# Fitting a minibinder to a DUF3848 protein

A surface that mixes greasy side chains with charges of both signs poses an awkward problem: a binder has to cover the hydrophobic parts while leaving the charged groups with water or a suitable partner. Here that surface belonged to a bacterial DUF3848 domain-containing protein, and the binder was a 94-residue miniprotein.

Target sequence: MKRKEHSEKERELLKKVRTEYEMFRYRMLLCPAQEVYNSCRVICFYECLYEYFQYCEKINRDFINVSYKKEWVLAKLWEIYLENEYLKADTWDEIEYILNAYVKDFMDRQKPQEEER

Starting binder: GKSISARKMAEALDIFEDLVDDDDDDYSEEEKKAAMERILRLLKEAKQEAEKEGDAEALESVKRLKELFYDAVEQYGLGYSKDDAQKKWEMLAQ

Predicted structure:
């Protein structure tokens, strides 16, 4: 059943996202206050992104398909966010742009070494 | 700076992060099991240090990290069940 199969991939992704988020959270709670203060941008990003994953009714299927077997999905999205300096990641549209960039990066990595087009 | 319990918990997190890296061929099954035993031993030692100091906050953190680790062993395919991890935890020296 396609709906059941999609739901299983999404569930697998969300479990890994939850674990990654909780690991990050405890990493921060174990840090000195100065280090936590210096981490405010990444903390805010992880909080917004985790909220999106918890409450978005329909996560993009292409994103689920490329990410559900991957580890460190949040960390990779953070790297992509940093490469897009003008995004605030405080709206779901901006988060979805970052998810689409993840998909593009995955697809580009599957190509052979490419030449100029 | 950091307490002994916090350092041991941070080391356990470091090992766990390495263990679940996307380059999942870095570890043999034997190495994965040894790494997971070390994580549990670090958490047990962190618990003992927090008890010695009466640090209720650290005790709660150890409890939550242990639970997080149990949830993760099956979902990341680490060759352990939650039951295996609990049995090992109970067998570690007090």

The target's site ran along a helix bearing M23, Y26 and L30, flanked by the charged K15, K16, R18, E22 and R27, and took in E71 and W72 on a loop. The binder met it with its first and third helices.

All structures and outcomes here are model predictions, and none has been checked by experiment. At each step, a script made a pair of edits to the best design so far.

## 1. A10L and D23A

In the binder's first helix, A10 only grazed the target's R27 and L30, and D23 had no lasting contact. The pair improved predicted binding and was carried forward.

L10 rested against both R27 and L30, while A23 brushed the target's E71. The binder's D22 no longer sat close to that glutamate, though its V20 lost a backbone hydrogen bond to the target's W72. Fuller hydrophobic contact and less charge repulsion could both have helped.

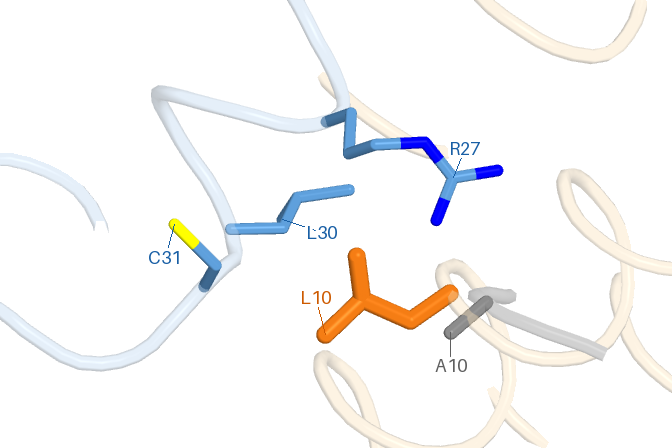
A10L beside the target's R27, L30 and C31, with the old side chain gray, the new one orange and target residues blue. Throughout, dashed lines are the polar contacts of just the one model drawn; the text counts only contacts that most of the models share.

## 2. K2L and D21S

The binder's K2, in its opening loop, lay against the target's L30, C31 and P32, while D21 touched and hydrogen-bonded to the target's W72. Predicted binding was unchanged, so neither edit was kept.

L2 reached only C31 and P32. S21 preserved the hydrogen bond, suggesting that this bond did not require a charged side chain.

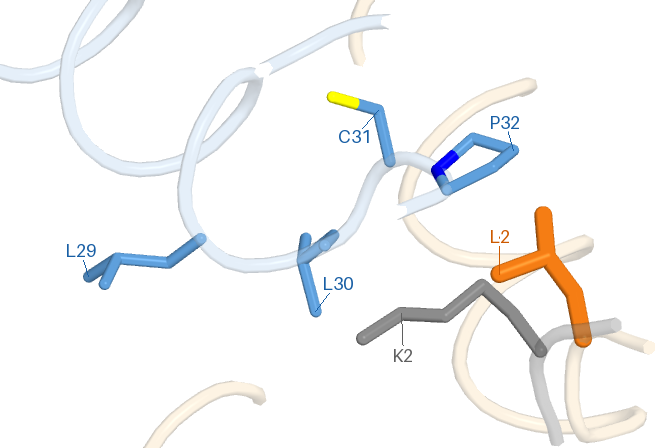
K2L with the target's L29, L30, C31 and P32.

## 3. K2L and R64E

The same replacement of K2 came with a charge reversal at R64, which leaned on the target's Y26 from the third helix. This made no real difference to predicted binding, and the pair was dropped.

L2 again met C31 and P32, and E64 still touched Y26. The ring probably used the side chain's carbon stem, which both residues offer.

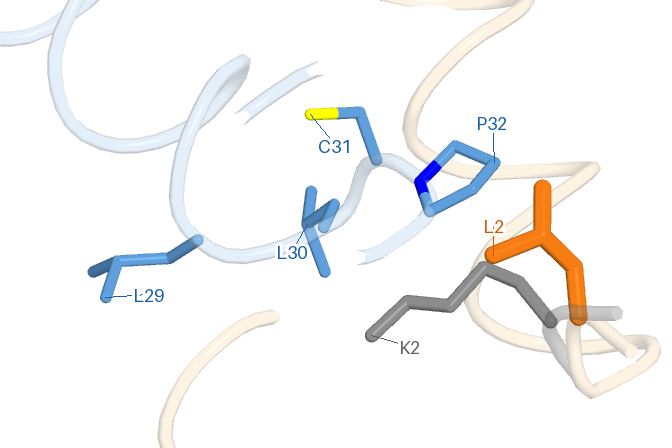
K2L near the target's L29, L30, C31 and P32.

## 4. K2L and D83E

K2L was next paired with an edit to D83, a fourth-helix residue with no stable target contact. Predicted binding stayed level, and the step 1 design stood.

E83 remained off the interface, and L2's contacts with the target's C31 and P32 apparently offered nothing beyond lysine's.

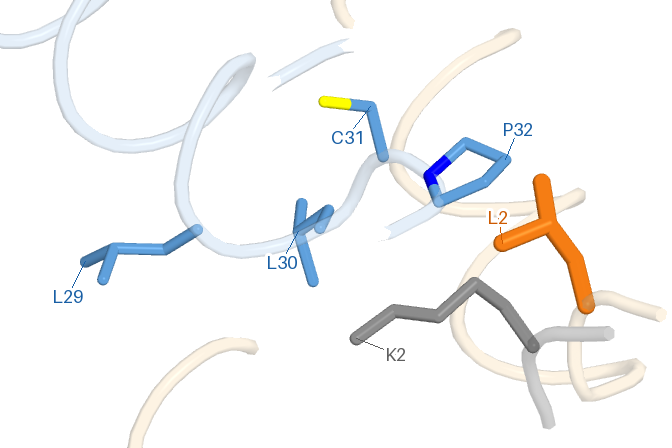
Binder edit K2L alongside target residues L29, L30, C31 and P32.

## 5. D22N and D24N

These aspartates belonged to an acidic run where the binder's first helix became a loop, and neither now held a steady target contact. Replacing them was predicted to strengthen binding, giving a new best design so far.

N22 made no lasting contact, and N24 just reached the target's E71. Elsewhere, the binder's F16 met the target's W72 and its F69 met M23, while its Y76 left T19. Asparagine keeps aspartate's shape without the charge, so weaker repulsion from E71 is a plausible explanation.

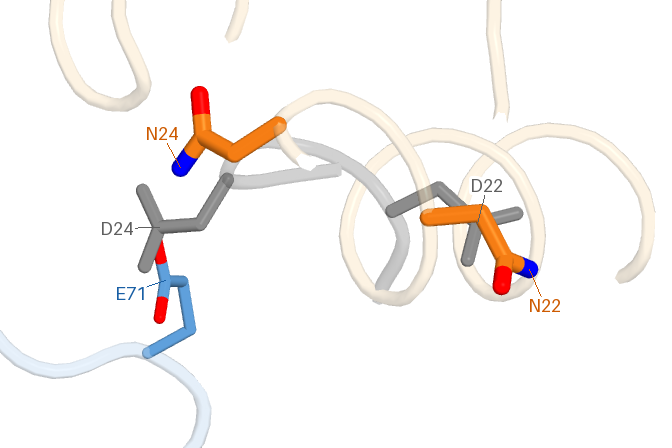
D22N and D24N with the target's E71.

## 6. L65K and F69M

In the third helix, L65 sat against the target's Y26 and F69 against its M23. Predicted binding was sharply reduced, and both edits were discarded.

The complex could not be modelled with confidence, leaving no new contacts to read. Putting a charge into a hydrophobic patch and removing an aromatic ring could each have been costly.

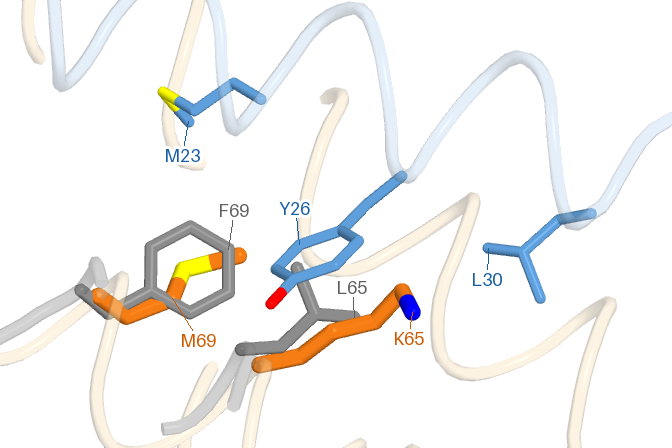
L65K and F69M with the target's M23, Y26 and L30.

## 7. K2S and Y76W

The binder's K2 touched the target's L30, C31 and P32, and its Y76 touched K16 and E71. With both replaced, predicted binding was essentially the same, so the step 5 design stayed.

S2 let go of the target. W76 spread over the target's K16, T19, E71 and W72, but the binder's F16 lost W72. Gains and losses may have cancelled.

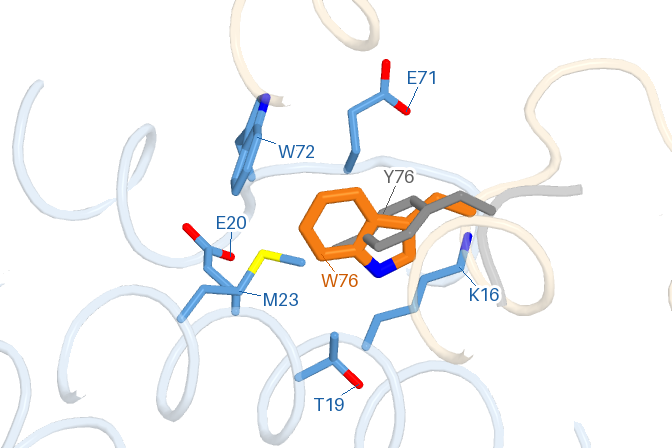
Y76W among the target's K16, T19, E20, M23, E71 and W72.

## 8. L13F and R64M

The binder's L13 lay across the target's M23 and R27, with R64 against Y26. The edits left predicted binding unchanged and were not retained.

F13 additionally reached Y26, which M64 also touched. The binder's A72 gained contact with M23, while its L10 lost R27. There seemed to be room for a ring at position 13, but no evident reward.

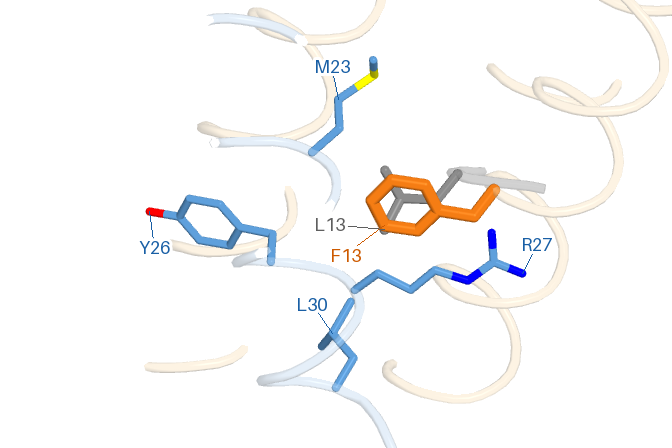
L13F with the target's M23, Y26, R27 and L30.

## 9. L65M and L68T

Of these third-helix leucines, L65 contacted the target's Y26, and L68 its E22 and M23. The pair was predicted to weaken binding and was set aside.

M65 held on to Y26, but T68 touched only the target's T19. The binder's F69 also lost M23, and its F16 lost W72. A short, polar threonine probably covered this patch poorly, although the methionine may have shared the cost.

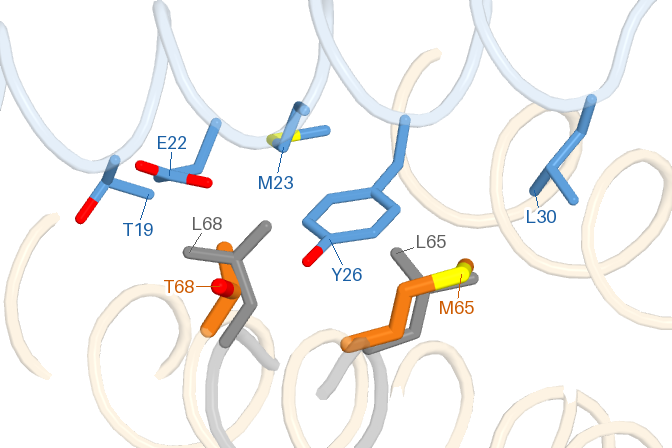
L65M and L68T beside the target's T19, E22, M23, Y26 and L30.

## 10. L10A and A72M

The binder's L10 by now reached the target's R27, L30 and C31, while A72 skimmed T19 and M23. Predicted binding was reduced, so L10 and A72 stayed.

A10 kept just a backbone hydrogen bond to R27, and M72 settled on T19. The binder's D71 gained a salt bridge to the target's R18, but its F69 came away from M23. The result fitted a useful role for leucine at position 10, without excluding crowding by methionine.

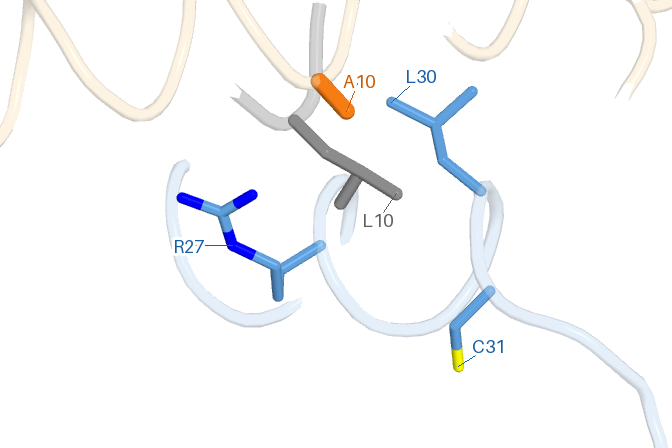
L10A next to the target's R27, L30 and C31.

## 11. D21G and L68W

The binder's D21 hydrogen-bonded to the target's W72, and L68 rested on E22 and M23. Together the edits reduced predicted binding, and neither went forward.

G21 lost the hydrogen bond. W68 stretched across the target's T19, E22, M23 and Y26 and hydrogen-bonded to E22, yet the binder's S61 and F69 lost Y26 and M23 respectively. The bulky ring may have displaced its neighbours, and glycine may have loosened the helix.

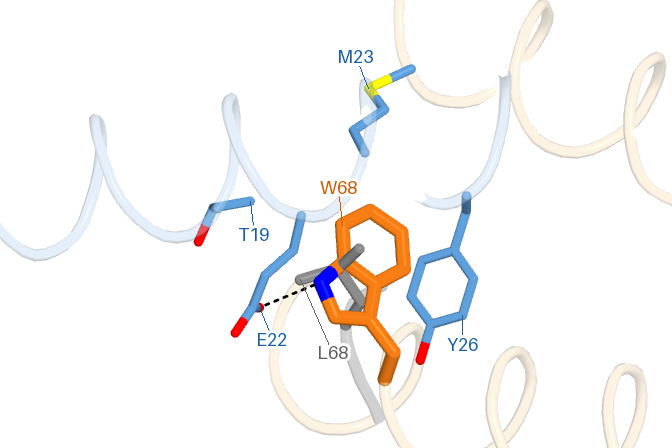
L68W against the target's T19, E22, M23 and Y26.

## 12. D25G and I39T

Neither D25, in the binder's acidic loop, nor I39, in its second helix, had a persistent target contact. Predicted binding improved, and this became the best design so far.

Both new residues also stayed off the target, so their own contacts did not explain the gain. The binder's N24, however, now hydrogen-bonded to the target's E71, while its F16 lost W72. Glycine may have helped by freeing the loop and removing another negative charge, but an effect of I39T cannot be excluded.

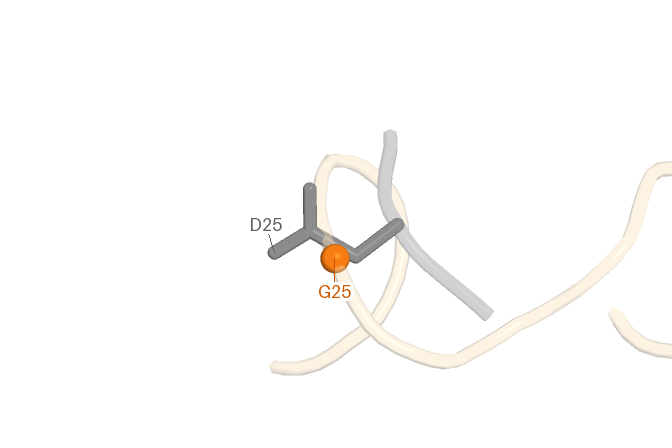
D25G, with no target residue near enough to be drawn.

## 13. R64E and Q86E

The binder's R64 touched the target's Y26 and now lay near its like-charged R18. Q86, in the fourth helix, had no steady contact. Predicted binding held steady, leaving the step 12 design in place.

E64 kept Y26, and E86 stayed clear of the target. The arginine pairing was apparently cheap, perhaps because water screened it.

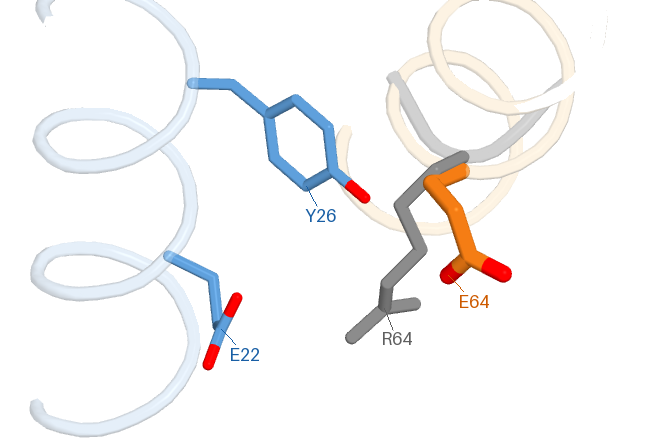
R64E with the target's E22 and Y26.

## 14. S61T and W89K

The binder's S61 bordered the target's Y26, while W89 lay away from the interface in the fourth helix. No appreciable change in predicted binding followed, and the edits were dropped.

T61, larger by a methyl group, reached the target's L30 as well as Y26, and K89 remained out of contact. The added touch was probably too small to matter.

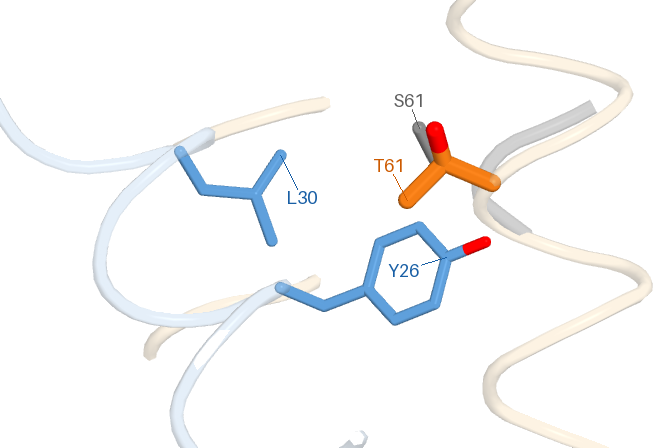
S61T beside the target's Y26 and L30.

## 15. K2L and W89K

In the current design, neither K2 nor W89 engaged the target consistently. Predicted binding was unchanged by this pair, which was not adopted.

L2 picked up the target's C31 and P32, while K89 found no partner. A contact from a presumably mobile chain end may be worth little.

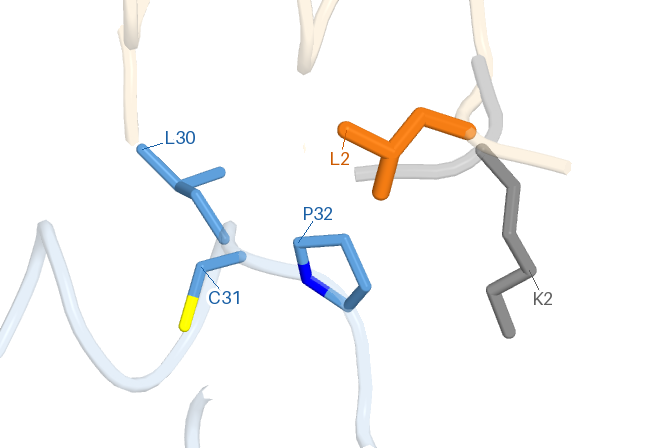
K2L by the target's L30, C31 and P32.

## 16. V20Y and L68M

The binder's V20 nestled against the target's E71 and W72, and L68 spanned T19, E22, M23 and Y26. These edits were predicted to weaken binding greatly and were rejected.

Y20 touched the target's T19, M23, E71 and W72 and hydrogen-bonded to the backbone of K16 and W72. M68 retained only E22 and M23. The binder's L10 lost C31, F69 lost M23, and Q75 lost its hydrogen bond to T19. Tyrosine may have wedged the binder into a poorer pose, though M68 could also have contributed.

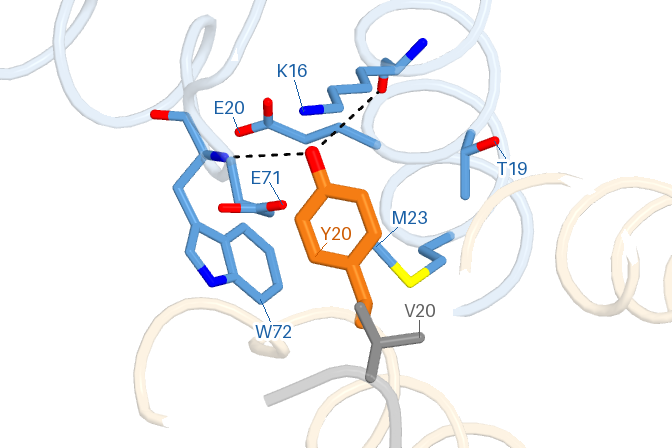
V20Y with the target's K16, T19, E20, M23, E71 and W72, with the old binder laid onto the new pose.

## 17. K2L and I15V

K2 and the first-helix residue I15 both lacked a stable contact with the target. Predicted binding remained about the same, and neither edit was kept.

L2 once more found the target's C31 and P32, to no evident benefit, and V15 stayed outside the interface.

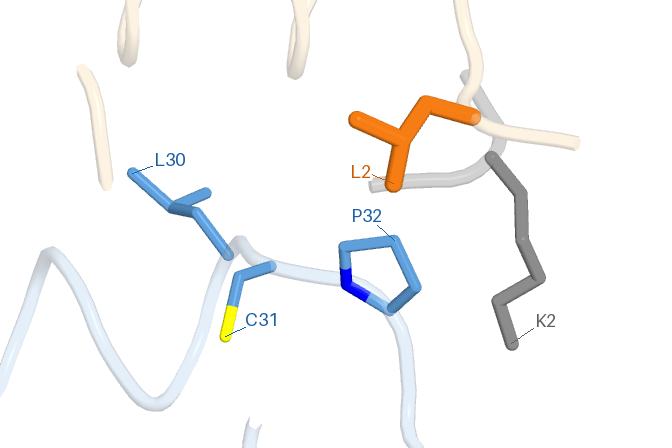
K2L with target residues L30, C31 and P32.

## What this target wants

The best design overall came from step 12 and carried A10L, D22N, D23A, D24N, D25G and I39T. Its predicted binding was greatly improved over the start, with a confidently modelled interface.

Final binder: GKSISARKMLEALDIFEDLVDNANGDYSEEEKKAAMERTLRLLKEAKQEAEKEGDAEALESVKRLKELFYDAVEQYGLGYSKDDAQKKWEMLAQ

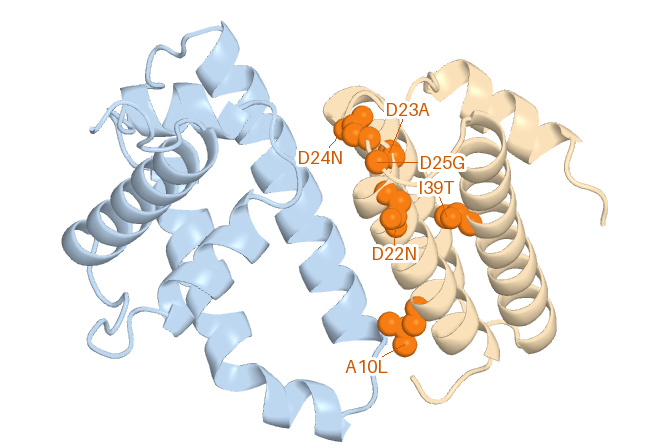
The final complex, with the target pale blue, the binder pale orange and side chains that differ from the start as orange spheres.

Because edits came in pairs, individual roles remain inferences. The predictions favor hydrophobic cover along the target's helix: the binder's M9 and L10 at L30, L13, F16, L68 and F69 around M23, and L65 at Y26. Leucine appears well sized for positions 10 and 68, as does a compact valine at position 20, beside the target's E71 and W72.

Around that core, the modelled interface pairs the binder's acidic D14 and E17 with the target's R27, and hydrogen-bonds its D21 to W72, N24 to E71 and Q75 to T19. The predictions favor neutral residues at binder positions 22 to 25, near the target's E71, and are largely indifferent to the substitutions tried at 2, 61 and 64. They argue against a charge at position 65, and against bulky replacements that gain contacts of their own while pulling the binder's F69 off the target's M23.